Q: A lone tryptophan sits on a helix of this bacterial DNA topoisomerase (ATP-hydrolyzing) sequence, in the site facing a nanobody binder.

The target is: MKSFPPRSIPDVRDGLTREERVVLWMLGTLERERGGRNVPTAMLYGRVVEHIDISVPELQRILARFIGPQG

The starting nanobody is: EVQLVESGGGLVQPGGSLRLSCAASGFNFAIISMSWVRQAPGKGLEWIGRINHLGYTFYNPSLKSLVTISRDNSKNTLYLQMNSLRAEDTATYYCARNGFDLDWDDDDDYNNFDYWGQGTTVTVSS

How should I read the comparisons?

A: Every structure and every change in binding here is a computed prediction, not an observation. Each design mutates the binder's running best and is compared with it. Numbering is sequential along each chain and follows no antibody scheme.

Q: The first design is I32F in CDR1, where the isoleucine only grazes target F66. Does it improve predicted binding, or is it a liability?

A: It improves predicted binding and becomes the running best. F32 still only grazes target F66, and binder D107 loses its salt bridge to target R34, so the contacts don't explain the gain.

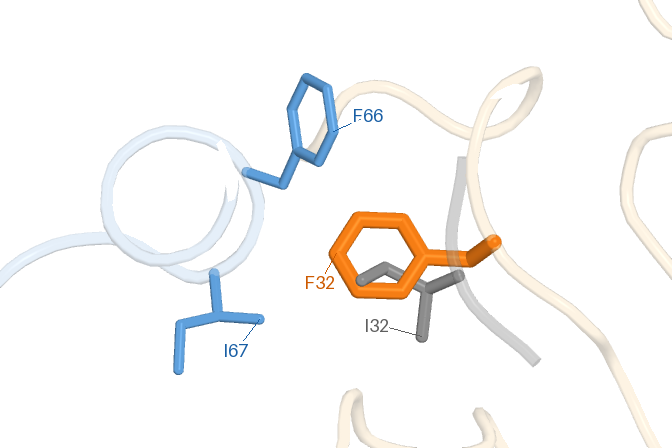
I32F beside target F66 and I67, with the old side chain gray, the new one orange and target residues blue. In every panel, a dashed line is a polar contact in that particular model; only those that persist from model to model count as bonds in the text.

Q: In CDR3, binder F100 rests against target L24, L27, F66 and I67. Binder W104 pairs its backbone with target T41 and A42, and also contacts target Y45 and V56. Is F100V with W104Y a gain or a loss?

A: A large predicted loss, with no reliable pose. Both side chains shrink, which may leave hydrophobic surface uncovered, but their effects can't be separated.

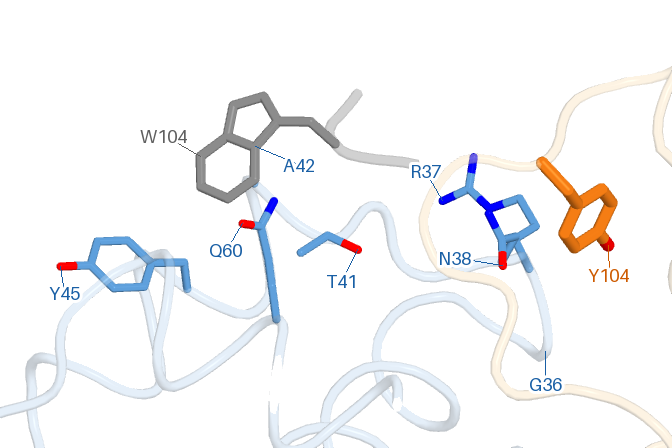
W104Y laid onto the earlier pose, near target T41, A42 and Y45.

Q: Binder Y56, in CDR2, lies against target R32. Which way does Y56Q shift affinity?

A: Sharply downward, in the prediction, and the binder's placement becomes uncertain. This single mutation suggests that a flat ring supports the arginine better than a flexible amide does.

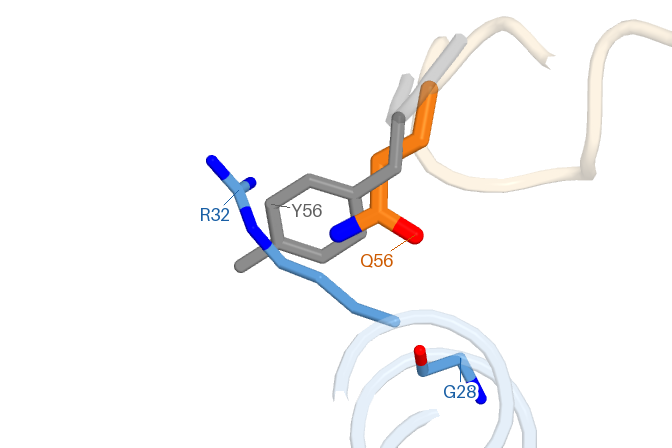
Y56Q with target G28 and R32.

Q: Binder F32 brushes target F66, while binder L54 in CDR2 sits against target W25 and G28. Does F32I with L54F help or hurt?

A: It hurts predicted binding, and no dependable pose emerges. Undoing I32F could account for that, so the bulkier ring at 54 isn't necessarily responsible.

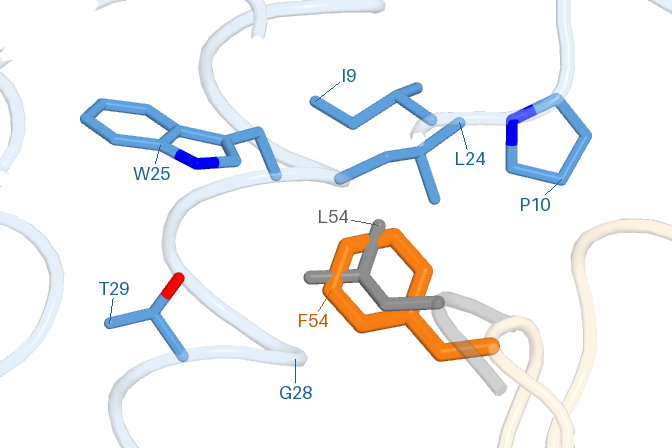
L54F with target L24, W25, G28 and T29.

Q: Binder F58, in CDR2, covers target E31, R32, G35 and G36. Do you see F58P as a gain or a loss?

A: Seemingly neither; it is a computed wash and isn't kept. Proline touches only target G36, but binder N52 and Y56 now pack against target E31, and Y56 hydrogen-bonds to the backbone of target G35. These neighbours may compensate.

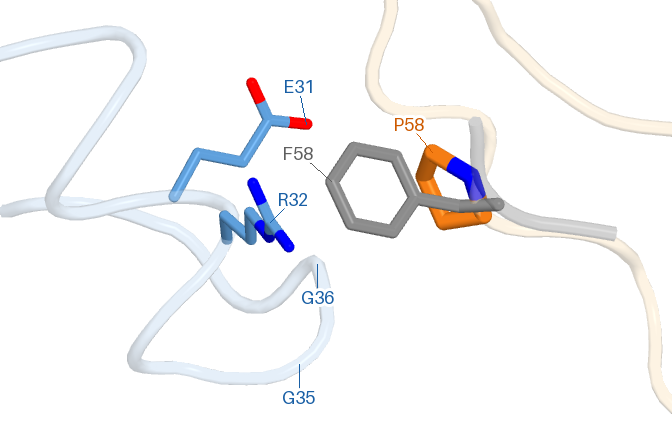
F58P with target E31, R32, G35 and G36.

Q: In CDR3, binder G99 has no lasting target contact, and binder D103 hydrogen-bonds through its backbone to target T41. Where does G99P with D103S move affinity?

A: Upward; predicted affinity rises, and both join I32F in the running best. S103 keeps the backbone bonds, and P99 still lacks a steady partner. Proline may stiffen the loop, or serine may ease repulsion among its many aspartates.

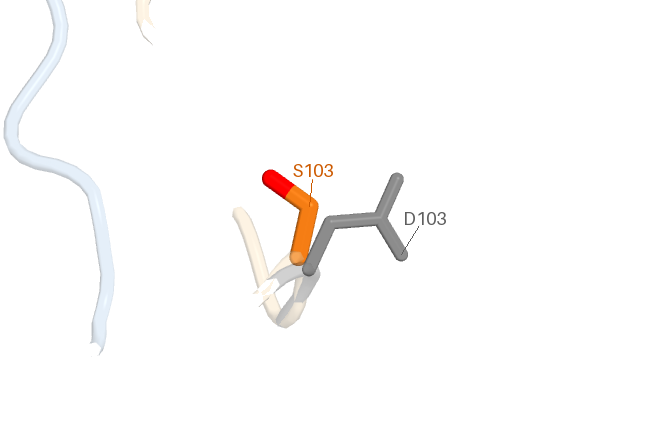
D103S, with no target residue close enough to draw.

Q: Binder L54 meets target W25 and G28, and binder F100 meets target L24, L27, F66 and I67. Is L54Y with F100M an improvement or a liability?

A: A severe predicted liability, leaving no trustworthy pose. Tyrosine may crowd the helix, or methionine may fit the hydrophobic patch less well than a ring.

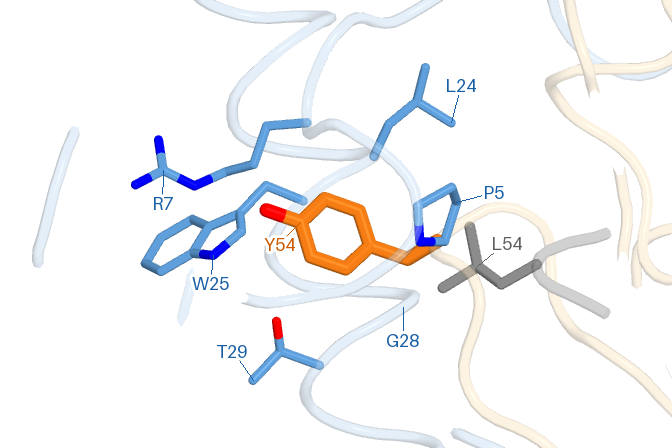
L54Y with target L24, W25, G28 and T29.

Q: L54N with Y56W changes the leucine on target W25 and G28 and the tyrosine on target R32. Gain or loss?

A: A heavy loss in the model, without a settled pose. Asparagine puts a polar group where leucine meets a ring, and tryptophan may be too large at 56. Either could be the cause.

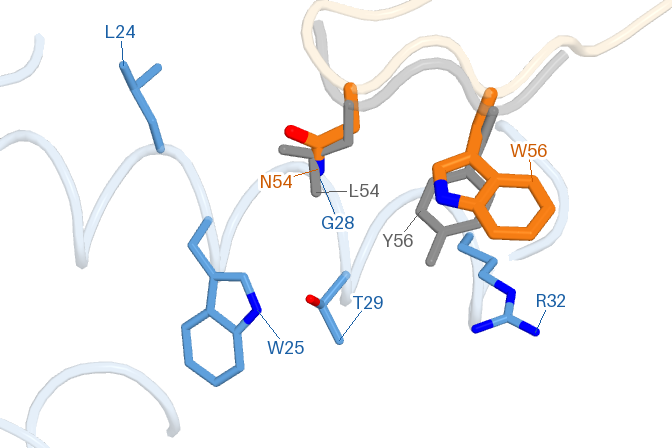
L54N and Y56W with target W25, G28 and R32.

Q: Starting from those same contacts, in which direction does L54N with Y56E shift affinity?

A: Downward; predicted affinity drops steeply, and the pose is again unresolved. Glutamate could in principle pair with target R32, but that apparently can't make up for losing both the leucine and the ring.

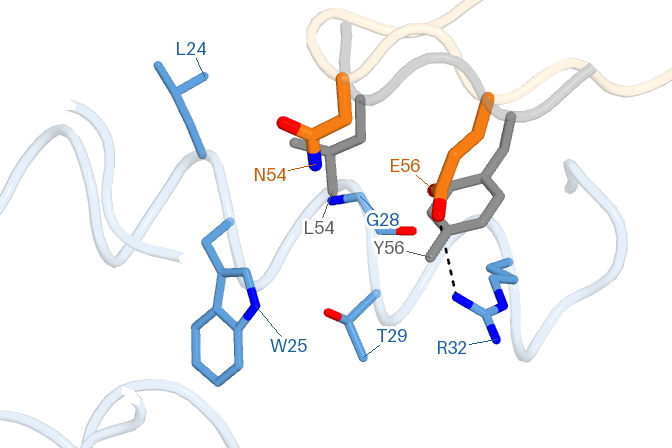
L54N and Y56E with target W25, G28 and R32.

Q: Binder I31 contacts target L24 and F66, binder F32 skims that same F66, and binder L54 contacts target W25 and G28. Do I31M, F32M and L54V together help or hinder?

A: They greatly hinder predicted binding. M31 adds target L16, and M32 skims target F66 and I67. V54 keeps target G28 but trades W25 for target I9 and a backbone hydrogen bond to target S8. Binder Y56 gains target G28, while binder F100 and D109 lose packing against target L24 and R37, respectively. The new contacts seem a poor exchange for those lost.

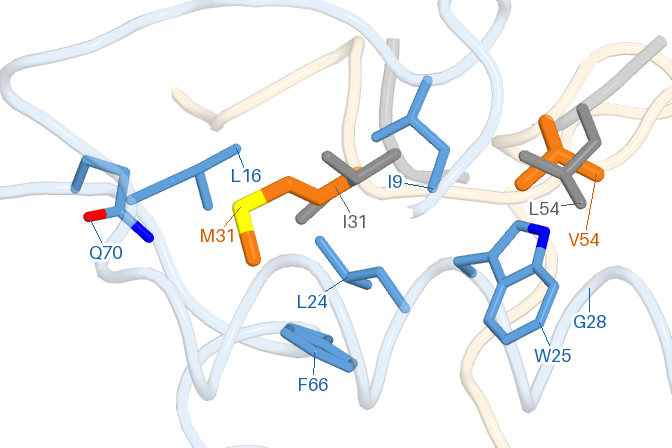
L54V and I31M with target I9, L16, L24, W25, G28 and F66.

Q: In CDR3, binder D101 packs against and hydrogen-bonds to target N38, and binder D105 just reaches target P40. Is D101A with D105Y a gain or a loss?

A: A predicted wash, so neither is kept. A101 only brushes target N38 and T41, but Y105 rests on target A42, and binder D107 gains salt bridges to target R34 and R37. These changes may cancel out.

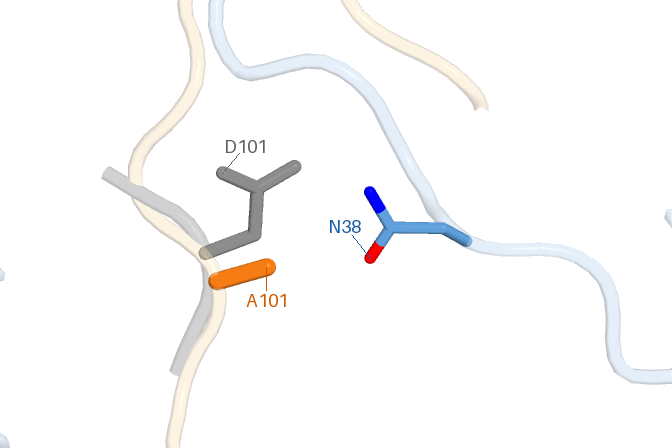
D101A with target N38.

Q: Binder Y56 lies on target R32, and binder F100 on target L24, L27, F66 and I67. Which way does Y56F with F100Y move affinity?

A: Neither way; predicted affinity is about unchanged, and the running best stays. F56 keeps target R32 and adds G28, suggesting that the hydroxyl at 56 is dispensable. Y100 loses target I67. Binder F27 and N28 now engage target Q70, and binder I31 reaches target G71, with no net benefit.

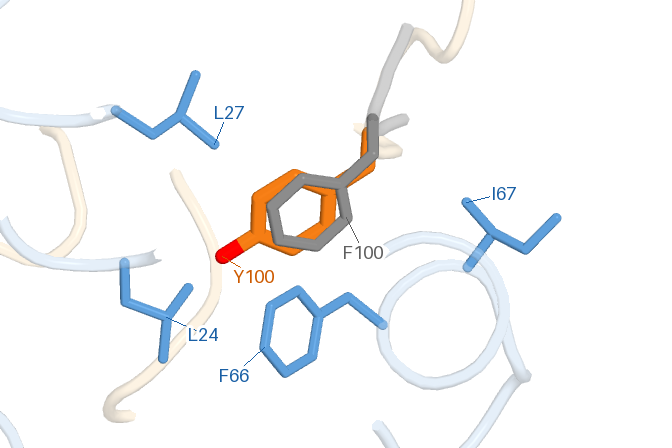
F100Y with target L24, L27, F66 and I67.

Q: Now Y56F comes with D101S and L102K. The old residues contact target R32, target N38, and target L63 and I67, respectively. Improvement or liability?

A: A predicted liability. F56 holds target R32 and S101 hydrogen-bonds to target N38, but K102 retains only target I67. Placing a charge on a hydrophobic surface is a plausible cost, though it isn't isolated.

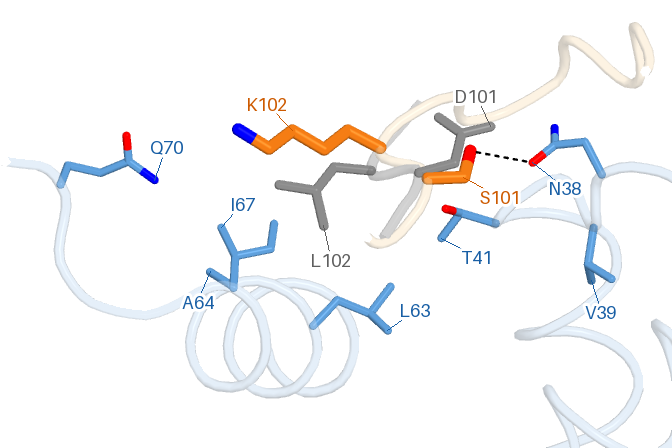
L102K and D101S with target N38, L63 and I67.

Q: Binder S33 grazes target E31, and binder N52 hydrogen-bonds to that glutamate and the backbone of target G28. Binder W104 contacts target T41, A42 and V56, pairing backbones with A42. Are S33P, N52Y and W104P together a gain or a loss?

A: A large computed loss, with no reliable placement. Tyrosine probably can't reproduce asparagine's close hydrogen bonds, and proline at 104 lacks both the broad ring and a backbone NH. No single mutation can be blamed.

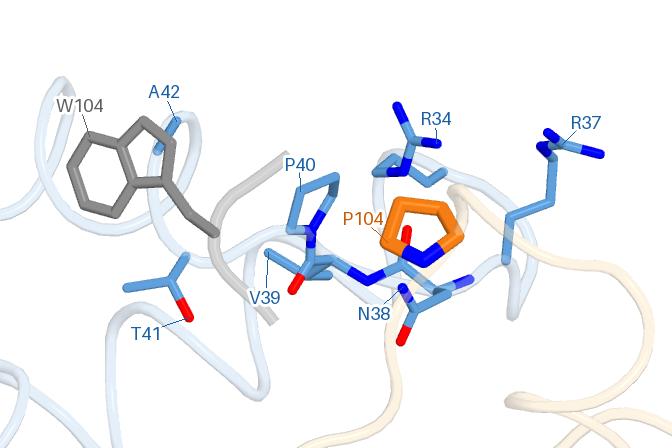
W104P laid onto the earlier pose, near target P40, T41 and A42.

Q: Binder R50 in CDR2 forms a salt bridge with target E31 and hydrogen-bonds to the backbone of target G36. Binder D109 in CDR3 leans on target R37. Where does R50N with D109Q send affinity?

A: In neither direction; it is expected to stay about level, and the pair isn't kept. N50 has no steady contact, Q109 brushes target N38, and binder D101 gains a backbone hydrogen bond to target T41. The salt bridge may be worth little, perhaps because water competes for its charges.

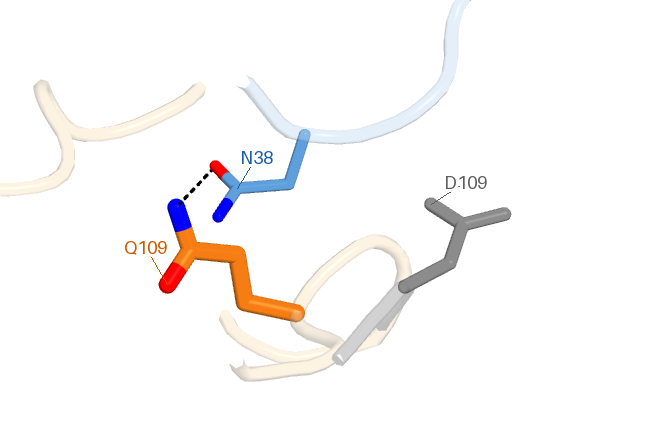
D109Q near target N38, with the old binder laid onto the new pose.

Q: Binder F58 spans target E31, R32, G35 and G36, while binder D108 in CDR3 lightly touches target N38. Does F58K with D108H help or hurt?

A: It hurts predicted binding badly, and the pose is uncertain. Since proline is tolerated at 58, losing the aromatic ring seems an insufficient reason. Lysine may be repelled by nearby target arginines, and D108H removes a negative charge that could complement them.

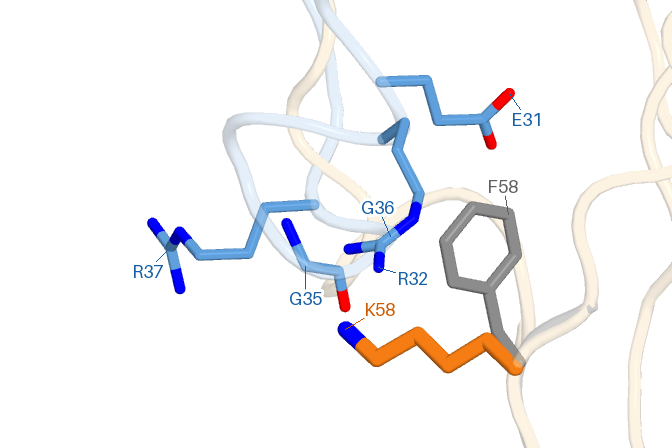
F58K laid onto the earlier pose, near target E31, R32, G35, G36 and R37.

Q: Binder A30 in CDR1 has no stable target contact, and binder F100 sits on target L24, L27, F66 and I67. Is A30G with F100Y a gain or a loss?

A: A predicted gain, and both enter the running best. G30 has no steady partner, and Y100 keeps target L27 and F66. Binder F27 packs against target Q70, binder N28 pairs backbones with it, and binder I31 meets target G71. Those contacts also appear in the neutral design with Y56F and F100Y, so they may follow the tyrosine, but don't alone explain the gain.

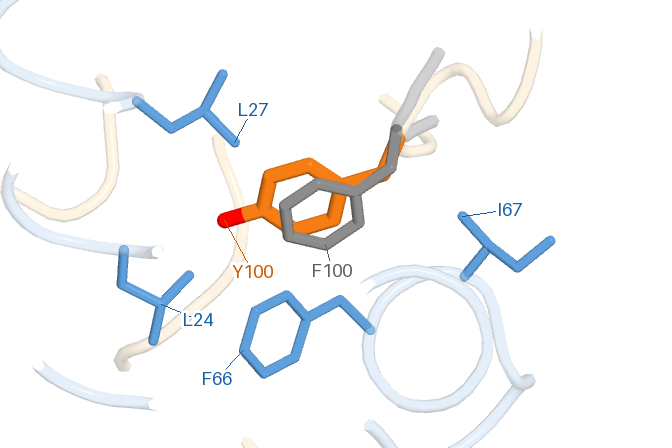
F100Y with target L24, L27, F66 and I67.

Q: Binder G30 in CDR1 and Y110 in CDR3 lack steady contacts, and binder S33 just reaches target E31. Which way do G30A, S33P and Y110R shift affinity?

A: Upward; predicted affinity rises, and this becomes the running best. None of the new residues holds a target contact. Binder F32 and P99 now meet target I67, and binder R97 hydrogen-bonds to the backbone of target G68. Binder R50, H53 and Y100 lose their contacts with target G36, L27 and F66, respectively. The benefit may be indirect, through loop shape.

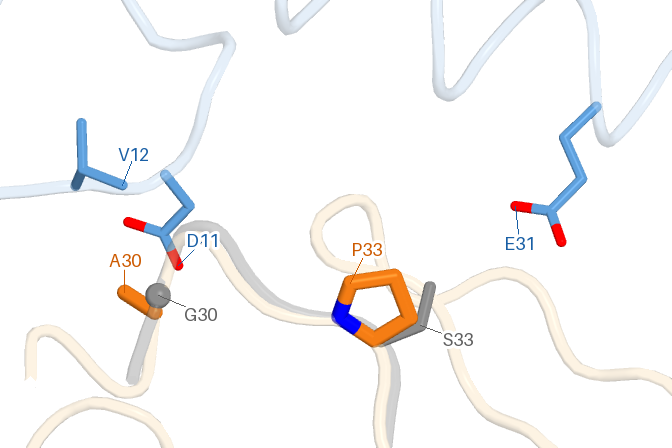
G30A and S33P with target D11, V12 and E31.

Q: Which design ranks highest overall?

A: That one, with predicted binding far better than the start and a confidently modelled interface. It carries I32F, S33P, G99P, F100Y, D103S and Y110R, with alanine restored at 30.

Its sequence is: EVQLVESGGGLVQPGGSLRLSCAASGFNFAIFPMSWVRQAPGKGLEWIGRINHLGYTFYNPSLKSLVTISRDNSKNTLYLQMNSLRAEDTATYYCARNPYDLSWDDDDDRNNFDYWGQGTTVTVSS

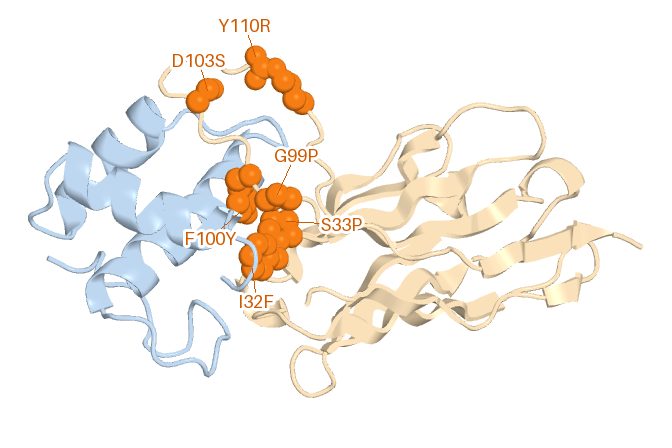
The whole final complex, with the target pale blue, the binder pale orange and side chains that differ from the start as orange spheres.

Q: What does this target want from a binder?

A: The predictions favor hydrophobic cover for target L24, L63, F66 and I67, supplied by binder I31, F32 and L102, with an aromatic ring at binder 100 against target L27. In CDR2, they favor keeping leucine at 54 against target W25, a tyrosine or phenylalanine at 56 against target R32, and the hydrogen bonds from binder N52 and H53 to the helix.

In CDR3, the favored design pairs the backbone of S103 and W104 with target T41 and A42, keeps the tryptophan against target V56, and sets aspartates beside target R34 and R37. Prolines at binder 33 and 99 accompany gains, though neither is tested alone. Binder R50 and F58 appear more replaceable than their contacts suggest.

The clearest thing to avoid is glutamine at binder 56. With less certainty, because the mutations come in combinations, the predictions also disfavor replacing binder N52, L54 or W104, removing the ring at 100, and putting lysine at 58 or 102.